# Reshaping a nanobody against an EthD domain-containing protein

The target is an EthD domain-containing protein from Actinomycetota.

Target sequence: MPKGVMVIQTSPSDPSREDEFNEWYSNTHLPEVCEVPGIVAARRYRVLDDTDPARHSYLAIYELEADDLTATLKELRARTASGQIGLSDTLRLDPPPSIAIYELLE

Starting nanobody, numbered sequentially rather than by an antibody scheme: QVQLVESGGGLVQAGGSLRLACIASGRTSGIALWAWFRQAPGKEREFVAAILVVQNISYYGESVKGRFTISRDNAKNTVYLQMNRLKPEDTAVYFCAADEEGDVYGVARGKLDFWGQGTQVTVSS

The two are predicted to dock like this:
Amino acid sequence: MPKGVMVIQTSPSDPSREDEFNEWYSNTHLPEVCEVPGIVAARRYRVLDDTDPARHSYLAIYELEADDLTATLKELRARTASGQIGLSDTLRLDPPPSIAIYELLE
Amino acid sequence: QVQLVESGGGLVQAGGSLRLACIASGRTSGIALWAWFRQAPGKEREFVAAILVVQNISYYGESVKGRFTISRDNAKNTVYLQMNRLKPEDTAVYFCAADEEGDVYGVARGKLDFWGQGTQVTVSS
Repeated sequence: MPKGVMVIQTSPSDPSREDEFNEWYSNTHLPEVCEVPGIVAARRYRVLDDTDPARHSYLAIYELEADDLTATLKELRARTASGQIGLSDTLRLDPPPSIAIYELLE
Repeated sequence: QVQLVESGGGLVQAGGSLRLACIASGRTSGIALWAWFRQAPGKEREFVAAILVVQNISYYGESVKGRFTISRDNAKNTVYLQMNRLKPEDTAVYFCAADEEGDVYGVARGKLDFWGQGTQVTVSS
């Protein structure tokens, strides 16, 4: 069964709303993303070395396990577009979130 | 097929205001996201604002946050950009764009389905 990771870097839209951003991301967004078949776990991380203003403040790593990882990502995009996976105006869009997807080497 | 036409550009003094409009025609019922971009001479195209239709959430570029407001009128297939407290640095061609997938992660990178031809905004000091 194919396995991989989806690596997402994000920041709050306003420093004064950082607690709101983290509450939404950890308690609402992360669970909604993990409901997608093939997204089996997630962990969040905060940046330790904050000296580069272009670097995002937070990292989410989602673990992927599915027979068809492309179908998993397509379903994720569909749920986001429909609003089944909610978004928040506390998410910073400029600079944009980074997203990278990797398949496990075995 | 969707066509987008911008209007409302022009010359304005610093500190002034302008309101841009973008009117969509064609098969507009599938638009999930509207956005504004701008491009100054010699610079890359810059994200200005976006609005999600279903979620009714707006996003703004850092340089315009607090001064510009994006809004839409469903009945007229129109999106607006209200630009207040304009600065010479806001001088650019402003483009309307629209997307059927509503992909906010792609919008800031300029990955949208439909684009207008642009309208010039010039802010004099």

Binding has not been measured; every structure and outcome here is a computed prediction.

## Variant 1: positions 30 and 107

After the mutations G to D at position 30 in CDR1 and V to A at position 107 in CDR3, the binder is predicted to bind more tightly. Neither residue at position 30 makes a lasting contact with the target. V107 only grazes target L93, and the smaller alanine gives up even that. The contacts do not explain the gain, and neither mutation can be credited alone. Both enter the baseline, the best design so far.

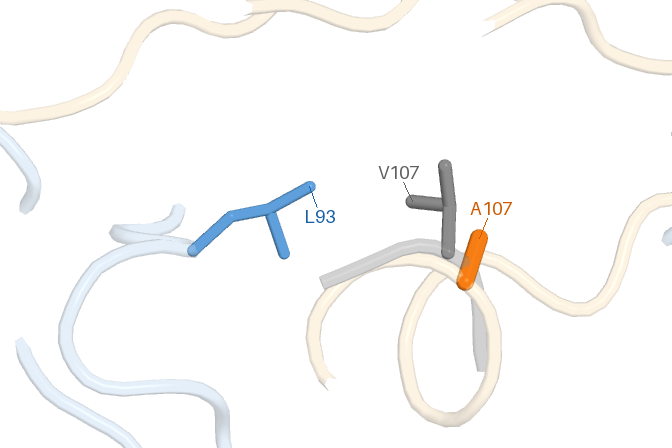
V to A at position 107 beside target L93, with the old side chain gray, the new one orange and target residues blue. The close-ups each come from a single predicted structure, whose polar contacts are dashed; the text counts only contacts that most of the models share.

## Variant 2: positions 58, 59 and 108

This variant combines S to N at position 58 and Y to L at position 59, both in CDR2, with A to I at position 108 in CDR3. All told, it is predicted to bind far more weakly, and the baseline stands.

In the baseline, binder Y59 hydrogen-bonds to the backbone of target S88 and rests against L91 and L93. Binder A108 sits against target L93 and P96, while S58 only brushes D89. The variant has no reliable bound arrangement, so its new contacts are unknown. Losing the ring at 59 or crowding the space at 108 could be responsible.

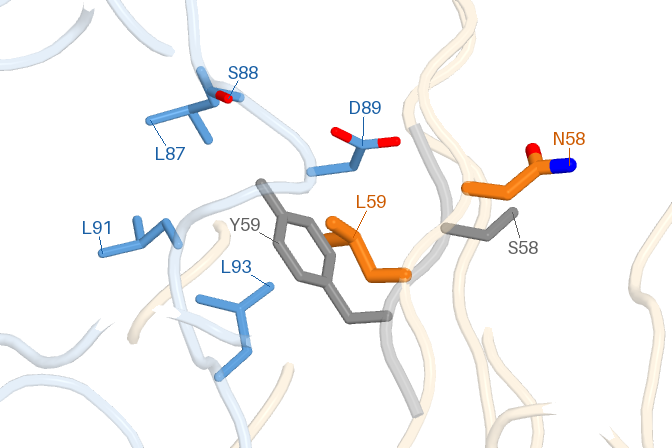
Y to L at position 59 and S to N at position 58, with target L87, S88, D89, L91 and L93.

## Variant 3: positions 55, 59 and 109

Should the binder carry Q to V at position 55, Y to V at position 59 and R to E at position 109, its affinity is expected to fall sharply. Again it cannot be placed on the target with confidence, and the mutations are dropped.

Each replaces a hydrogen-bonding residue. Besides Y59, the binder loses Q55 in CDR2, which bonds to the backbone of target T80 and touches G83, and R109 in CDR3, which lies on target P96 and bonds to the backbone of P97. Valine's side chain cannot hydrogen-bond, and glutamate cannot donate to a carbonyl as arginine can, so any of these might matter.

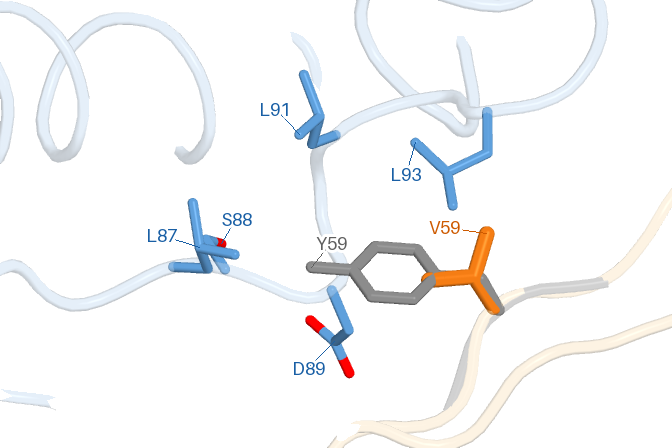
Y to V at position 59, laid onto the earlier design's pose, with target L87, S88, D89, L91 and L93.

## Variant 4: position 59

According to the structural model, Y to F at position 59 increases binding. Removing the hydroxyl ends the hydrogen bond to target S88, but the ring remains, now lying against S88 and L93 rather than L91 and L93. Nearby, binder Q55 gains contact with target G86 and L87, while I57 loses D89.

Because this mutation is made alone, it shows that the hydroxyl is dispensable. A plausible reading is that the ring supplies most of the benefit on this leucine-rich loop. F59 joins the baseline.

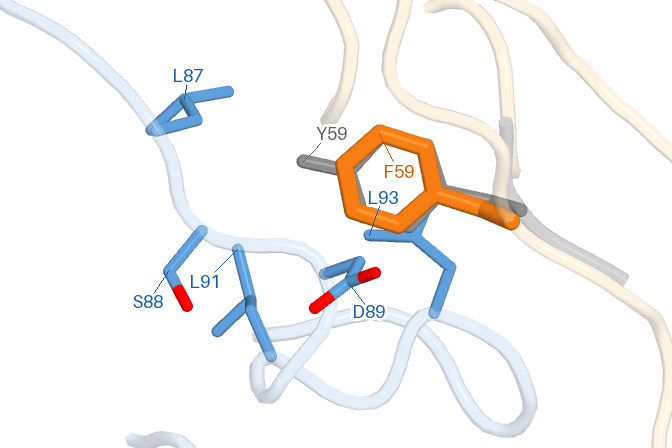
Y to F at position 59, with target L87, S88, D89, L91 and L93.

## Variant 5: position 101

With E to D at position 101 in CDR3, the binder is predicted to associate about as readily as the baseline. E101 forms a salt bridge with target R77 in the starting design, but by now it only skims R77 and A81 on the target helix. The shorter aspartate keeps the charge and skims A81 alone. Little seems to be at stake in so marginal a contact, and the baseline keeps E101.

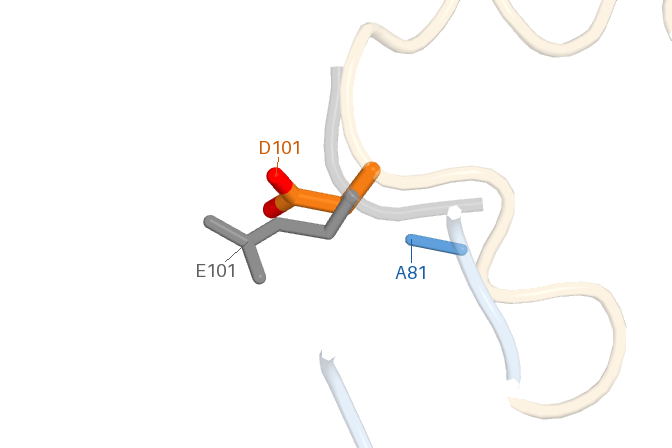
E to D at position 101, with target A81.

## Variant 6: positions 33 and 101

After L to I at position 33 in CDR1, together with E to D at position 101, the binder is expected to bind more tightly. Position 33 has no steady contact before or after, but D101 now rests against target R77. Binder A32 also meets target A81, and Q55 shifts from G86 and L87 toward G83 and a hydrogen bond with the T80 backbone.

Since D101 alone makes little difference, the gain points to I33 or to the pairing. The β-branched isoleucine may subtly reposition the loops facing the helix. Both mutations are carried forward.

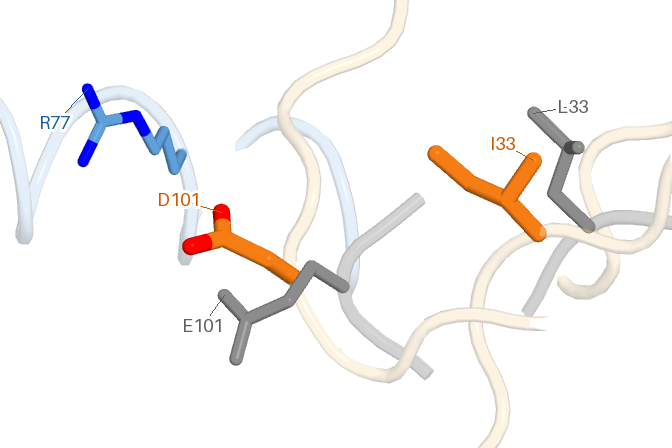
E to D at position 101 and L to I at position 33, with target R77.

## Variant 7: positions 52, 105 and 109

Here CDR2 takes L to H at position 52, and CDR3 takes Y to D at position 105 and R to K at position 109. The variant is predicted to bind much more weakly and is set aside.

H52 keeps the leucine's contact with target L87, adds A81 and hydrogen-bonds to the T80 backbone. K109 preserves arginine's contacts with target P96 and P97. The conspicuous loss is at 105: tyrosine spans target I8, L91, L93 and P97, whereas aspartate reaches only P97 and I99. A small, charged side chain on this nonpolar surface is the leading suspect, though it is not tested alone.

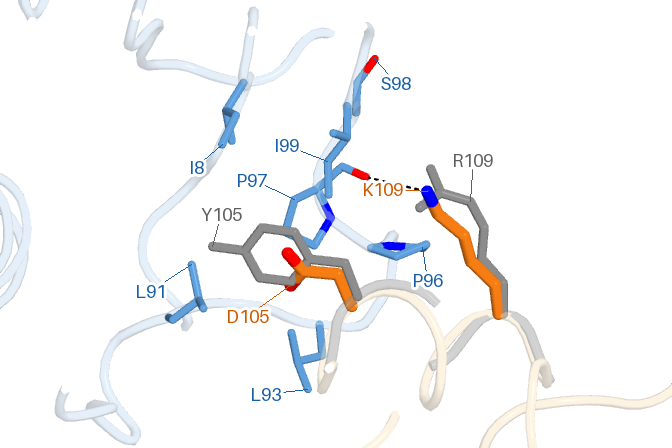
Y to D at position 105 and R to K at position 109, with target I8, L91, L93 and P96 to I99.

## Variant 8: positions 58 and 109

Should the binder carry S to G at position 58 and R to D at position 109, its predicted affinity drops steeply. Glycine, like serine, scarcely reaches target D89. D109, however, loses the hydrogen bond to the P97 backbone and retains only a glancing contact with P96. Binder Y105 also slips off target I8 and L91 toward I99.

The long arginine may help hold this part of CDR3 in place, although added flexibility from G58 cannot be excluded. The baseline is unchanged.

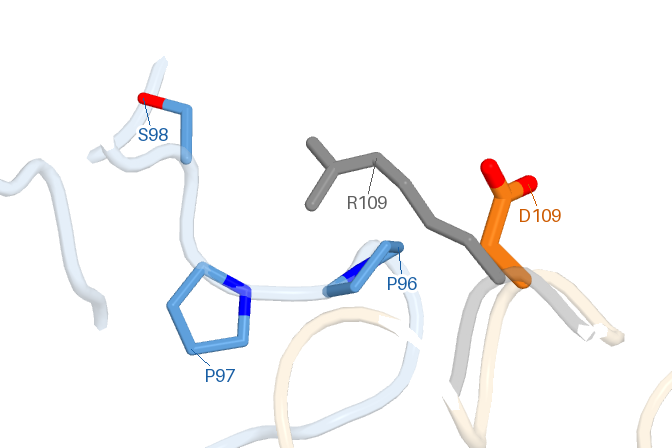
R to D at position 109, with target P96, P97 and S98.

## Variant 9: position 103

In the model, D to E at position 103 in CDR3 decreases binding. Both acids lie against target R77, but with glutamate, binder A32 leaves target A81, I57 leaves D89, and Q55 trades its hydrogen bond to T80 for one to L87. The extra methylene may nudge the binder away from the helix, so matching charge is apparently not enough. D103 stays.

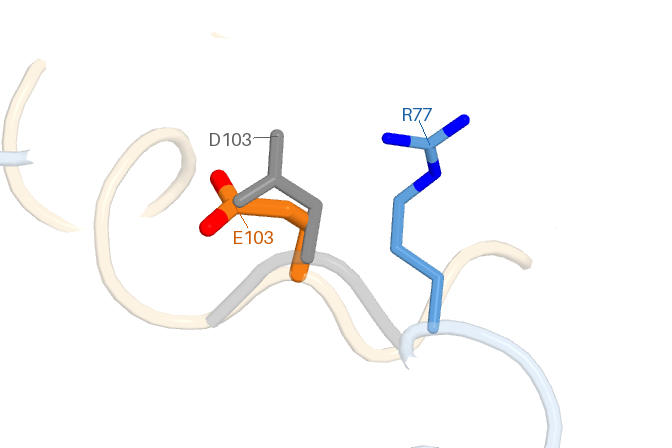
D to E at position 103, with target R77.

## Variant 10: positions 57 and 59

With I to V at position 57 in CDR2 and F to Y at position 59, the binder is expected to associate about as readily as the baseline. The smaller V57 keeps target D89 but loses S88. Tyrosine restores the hydrogen bond to the S88 backbone and still covers L91 and L93, but gives up L87. These exchanges may roughly cancel, and neither mutation is adopted here.

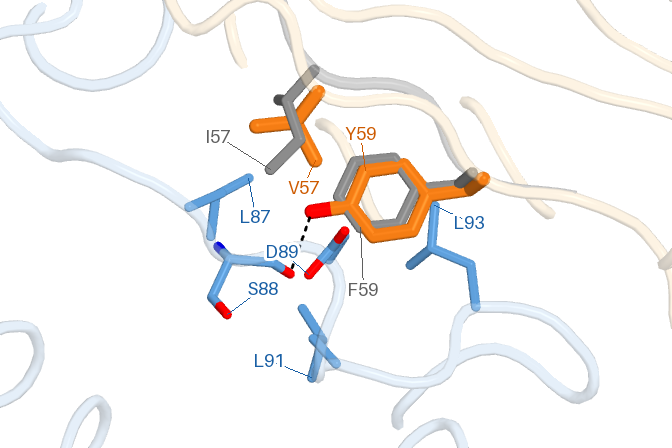
F to Y at position 59 and I to V at position 57, with target L87, S88, D89, L91 and L93.

## Variant 11: position 105

After Y to Q at position 105, the binder is predicted to bind far more loosely. Glutamine retains target P97 but loses I8, L91 and L93. The disturbance spreads, with binder A32, V54 and F59 losing target A81, S82 and L87, respectively.

This single mutation establishes the importance of Y105 in the model. A flexible polar amide seems a poor substitute for a broad ring on a hydrophobic patch. The baseline keeps its tyrosine.

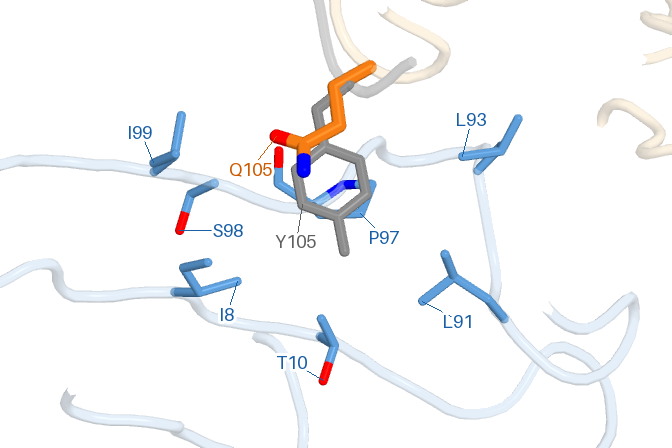
Y to Q at position 105, with target I8, T10, L91, L93 and P97 to I99.

## Variant 12: positions 59 and 100

All told, the variant with F to Y at position 59 and E to D at position 100 in CDR3 is predicted to bind much as the baseline does. Either acid at 100 only grazes target A81. Y59 again gains the S88 hydrogen bond at the expense of contact with L87, while framework K65 of the binder loses its bond to the target S13 backbone. Both rings appear workable at 59, and the baseline stands.

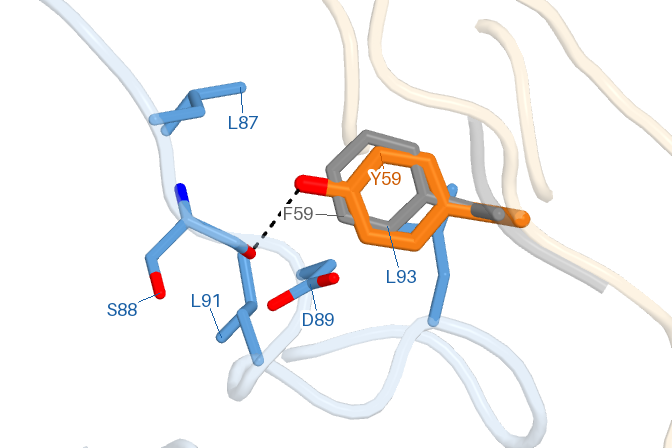
F to Y at position 59, with target L87, S88, D89, L91 and L93.

## Variant 13: positions 57, 58 and 101

Should the binder carry I to V at position 57, S to K at position 58 and D to E at position 101, its affinity is expected to rise. V57 touches target D89 but no longer S88, K58 only brushes D89, and E101 loosens the contact with R77. Binder Q55, meanwhile, gains target G86 and a hydrogen bond to the L87 backbone.

Lysine near the acidic D89 may add electrostatic attraction, but no salt bridge appears. The new Q55 contacts also occur in variants predicted to be weaker, so the cause remains uncertain. All three mutations enter the baseline.

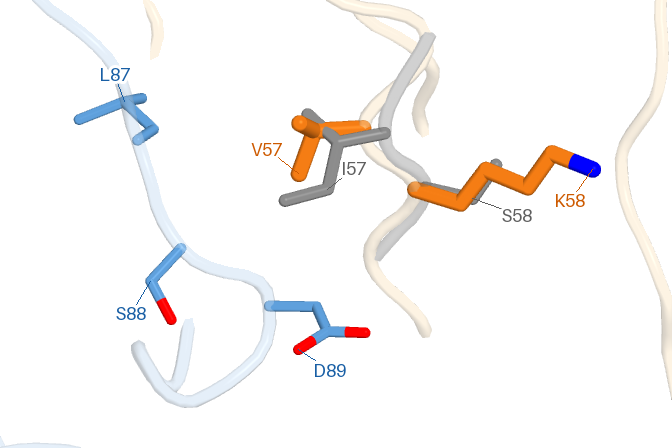
I to V at position 57 and S to K at position 58, with target L87, S88 and D89.

## Variant 14: positions 32 and 59

According to the model, A to S at position 32 in CDR1 with F to L at position 59 greatly decreases binding. In the baseline, binder A32 meets target A81, and F59 covers L87, S88 and L93. No trustworthy complex emerges for the variant, which is discarded. As in variant 2, leucine at 59 accompanies a large loss, suggesting that hydrophobicity cannot replace a flat ring, though the polar S32 may contribute.

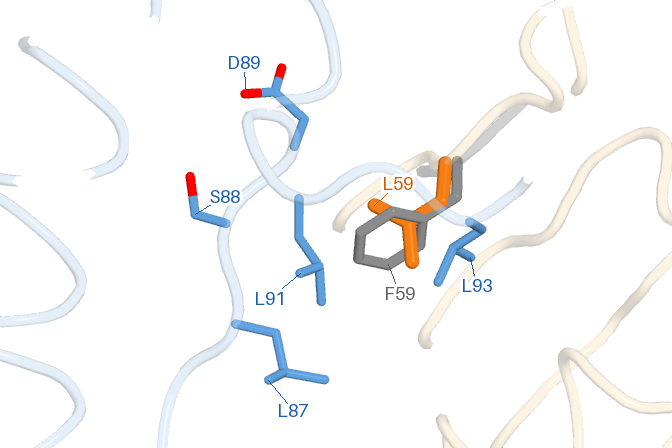
F to L at position 59, with target L87, S88, D89, L91 and L93.

## Variant 15: positions 32, 59 and 103

With A to I at position 32, F to Y at position 59 and D to W at position 103, the binder is predicted to associate less readily than the baseline. Despite its size, I32 makes less contact with target A81. Y59 bonds to target S88 and lies on L91 and L93, leaving L87. W103 reaches target R77 and I99 but cannot form the salt bridge that D103 now makes with R77.

Since Y59 is tolerated earlier, the lost charge pair or the bulk at 32 seems the likelier cause. None is kept.

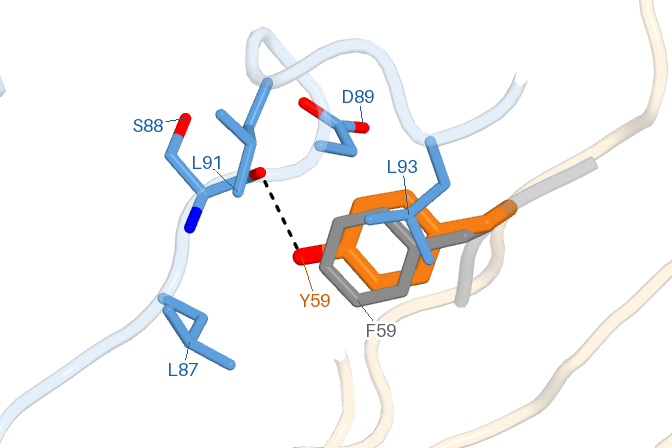
F to Y at position 59, with target L87, S88, D89, L91 and L93.

## Variant 16: positions 59, 102 and 105

After F to Y at position 59, G to Y at position 102 in CDR3 and Y to W at position 105, the binder is expected to bind far more loosely. Y59 makes its usual bond to target S88. Y102 presses on target T80 and A81, which glycine only skims, and neighboring D103 loses its salt bridge with R77. W105 touches target P97 and I99 but abandons I8, L91 and L93.

Tryptophan may fit this patch poorly despite being aromatic, or Y102 may displace the loop. The baseline remains.

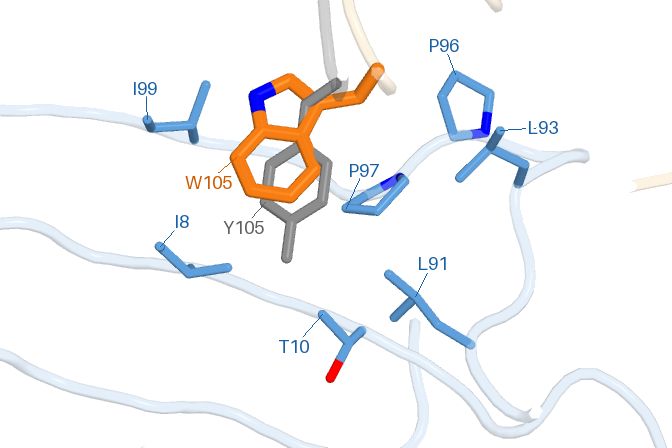
Y to W at position 105, with target I8, T10, L91, L93, P96, P97 and I99.

## Variant 17: positions 59 and 109

The variant with F to Y at position 59 and R to S at position 109 is predicted to bind much more weakly and is not retained. Y59 again bonds to target S88 and covers L91 and L93. S109 hardly reaches target P96 and loses the hydrogen bond to P97, while binder Y105 loses L93.

Serine is the likelier cause, echoing aspartate in variant 8. Only the long, basic arginine and lysine are seen to hold these proline contacts.

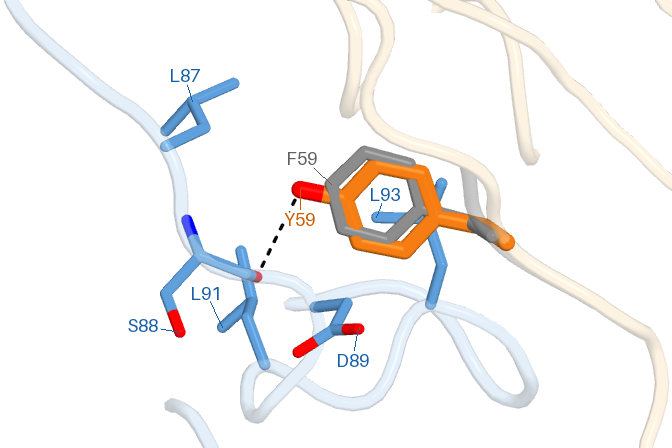
F to Y at position 59, with target L87, S88, D89, L91 and L93.

## Variant 18: positions 55 and 59

Should the binder carry Q to L at position 55 and F to M at position 59, its affinity is expected to fall sharply. The model finds no dependable placement, and the baseline stands.

Binder Q55 hydrogen-bonds to the backbone of target T80, I85 and L87 and nestles against G83 and G86. Leucine has no polar group for those bonds, and methionine lacks the ring that covers target L87, S88 and L93. Either loss could suffice.

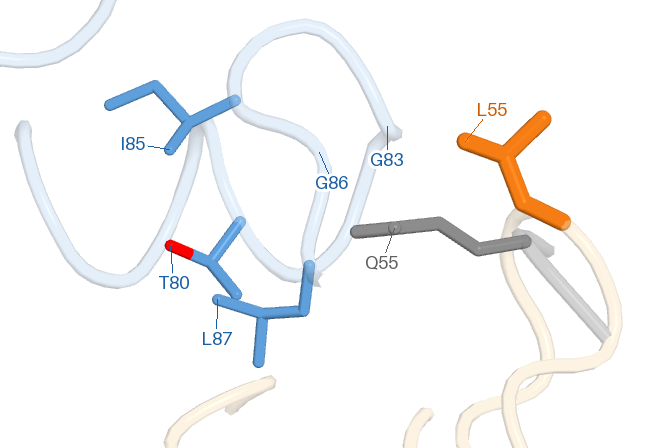
Q to L at position 55, laid onto the earlier design's pose, with target T80, G83, I85, G86 and L87.

## The resulting design

Variant 13 is the best overall, with a confidently modelled interface and far stronger predicted binding than the start. It carries D30, I33, V57, K58, F59 and A107, while position 101 has returned to glutamate.

Final sequence: QVQLVESGGGLVQAGGSLRLACIASGRTSDIAIWAWFRQAPGKEREFVAAILVVQNVKFYGESVKGRFTISRDNAKNTVYLQMNRLKPEDTAVYFCAADEEGDVYGAARGKLDFWGQGTQVTVSS

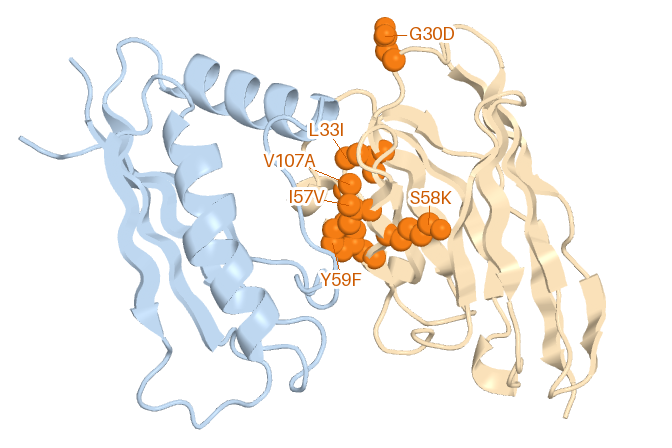
The whole final complex, with the target pale blue, the binder pale orange and side chains that differ from the start as orange spheres.

## What the target asks of a binder

The predictions favor covering the target's nonpolar surface at I8, L87, L91, L93 and P97 with well-fitted rings. Tyrosine at binder position 105 has the clearest support. Position 59 favors phenylalanine and can tolerate tyrosine. Binder F47, L52, V104 and A108 complete the cover over target L87 and L93.

Around this patch, the predictions favor polar side chains of suitable reach: glutamine at 55 for the target backbone between T80 and L87, aspartate at 103 for target R77, and arginine at 109 for target P96 and P97. Binder framework residues E62 and K65 add contacts with target R92, D94 and S13. Positions 100 and 101 appear to accept either acid.

The predictions argue against glutamine at 105 and glutamate at 103, each tested alone. With less certainty, because other mutations accompany them, they also disfavor aspartate or tryptophan at 105, nonaromatic residues at 59, nonpolar residues at 55, short or acidic residues at 109, and added bulk at 32, 102, 103 or 108.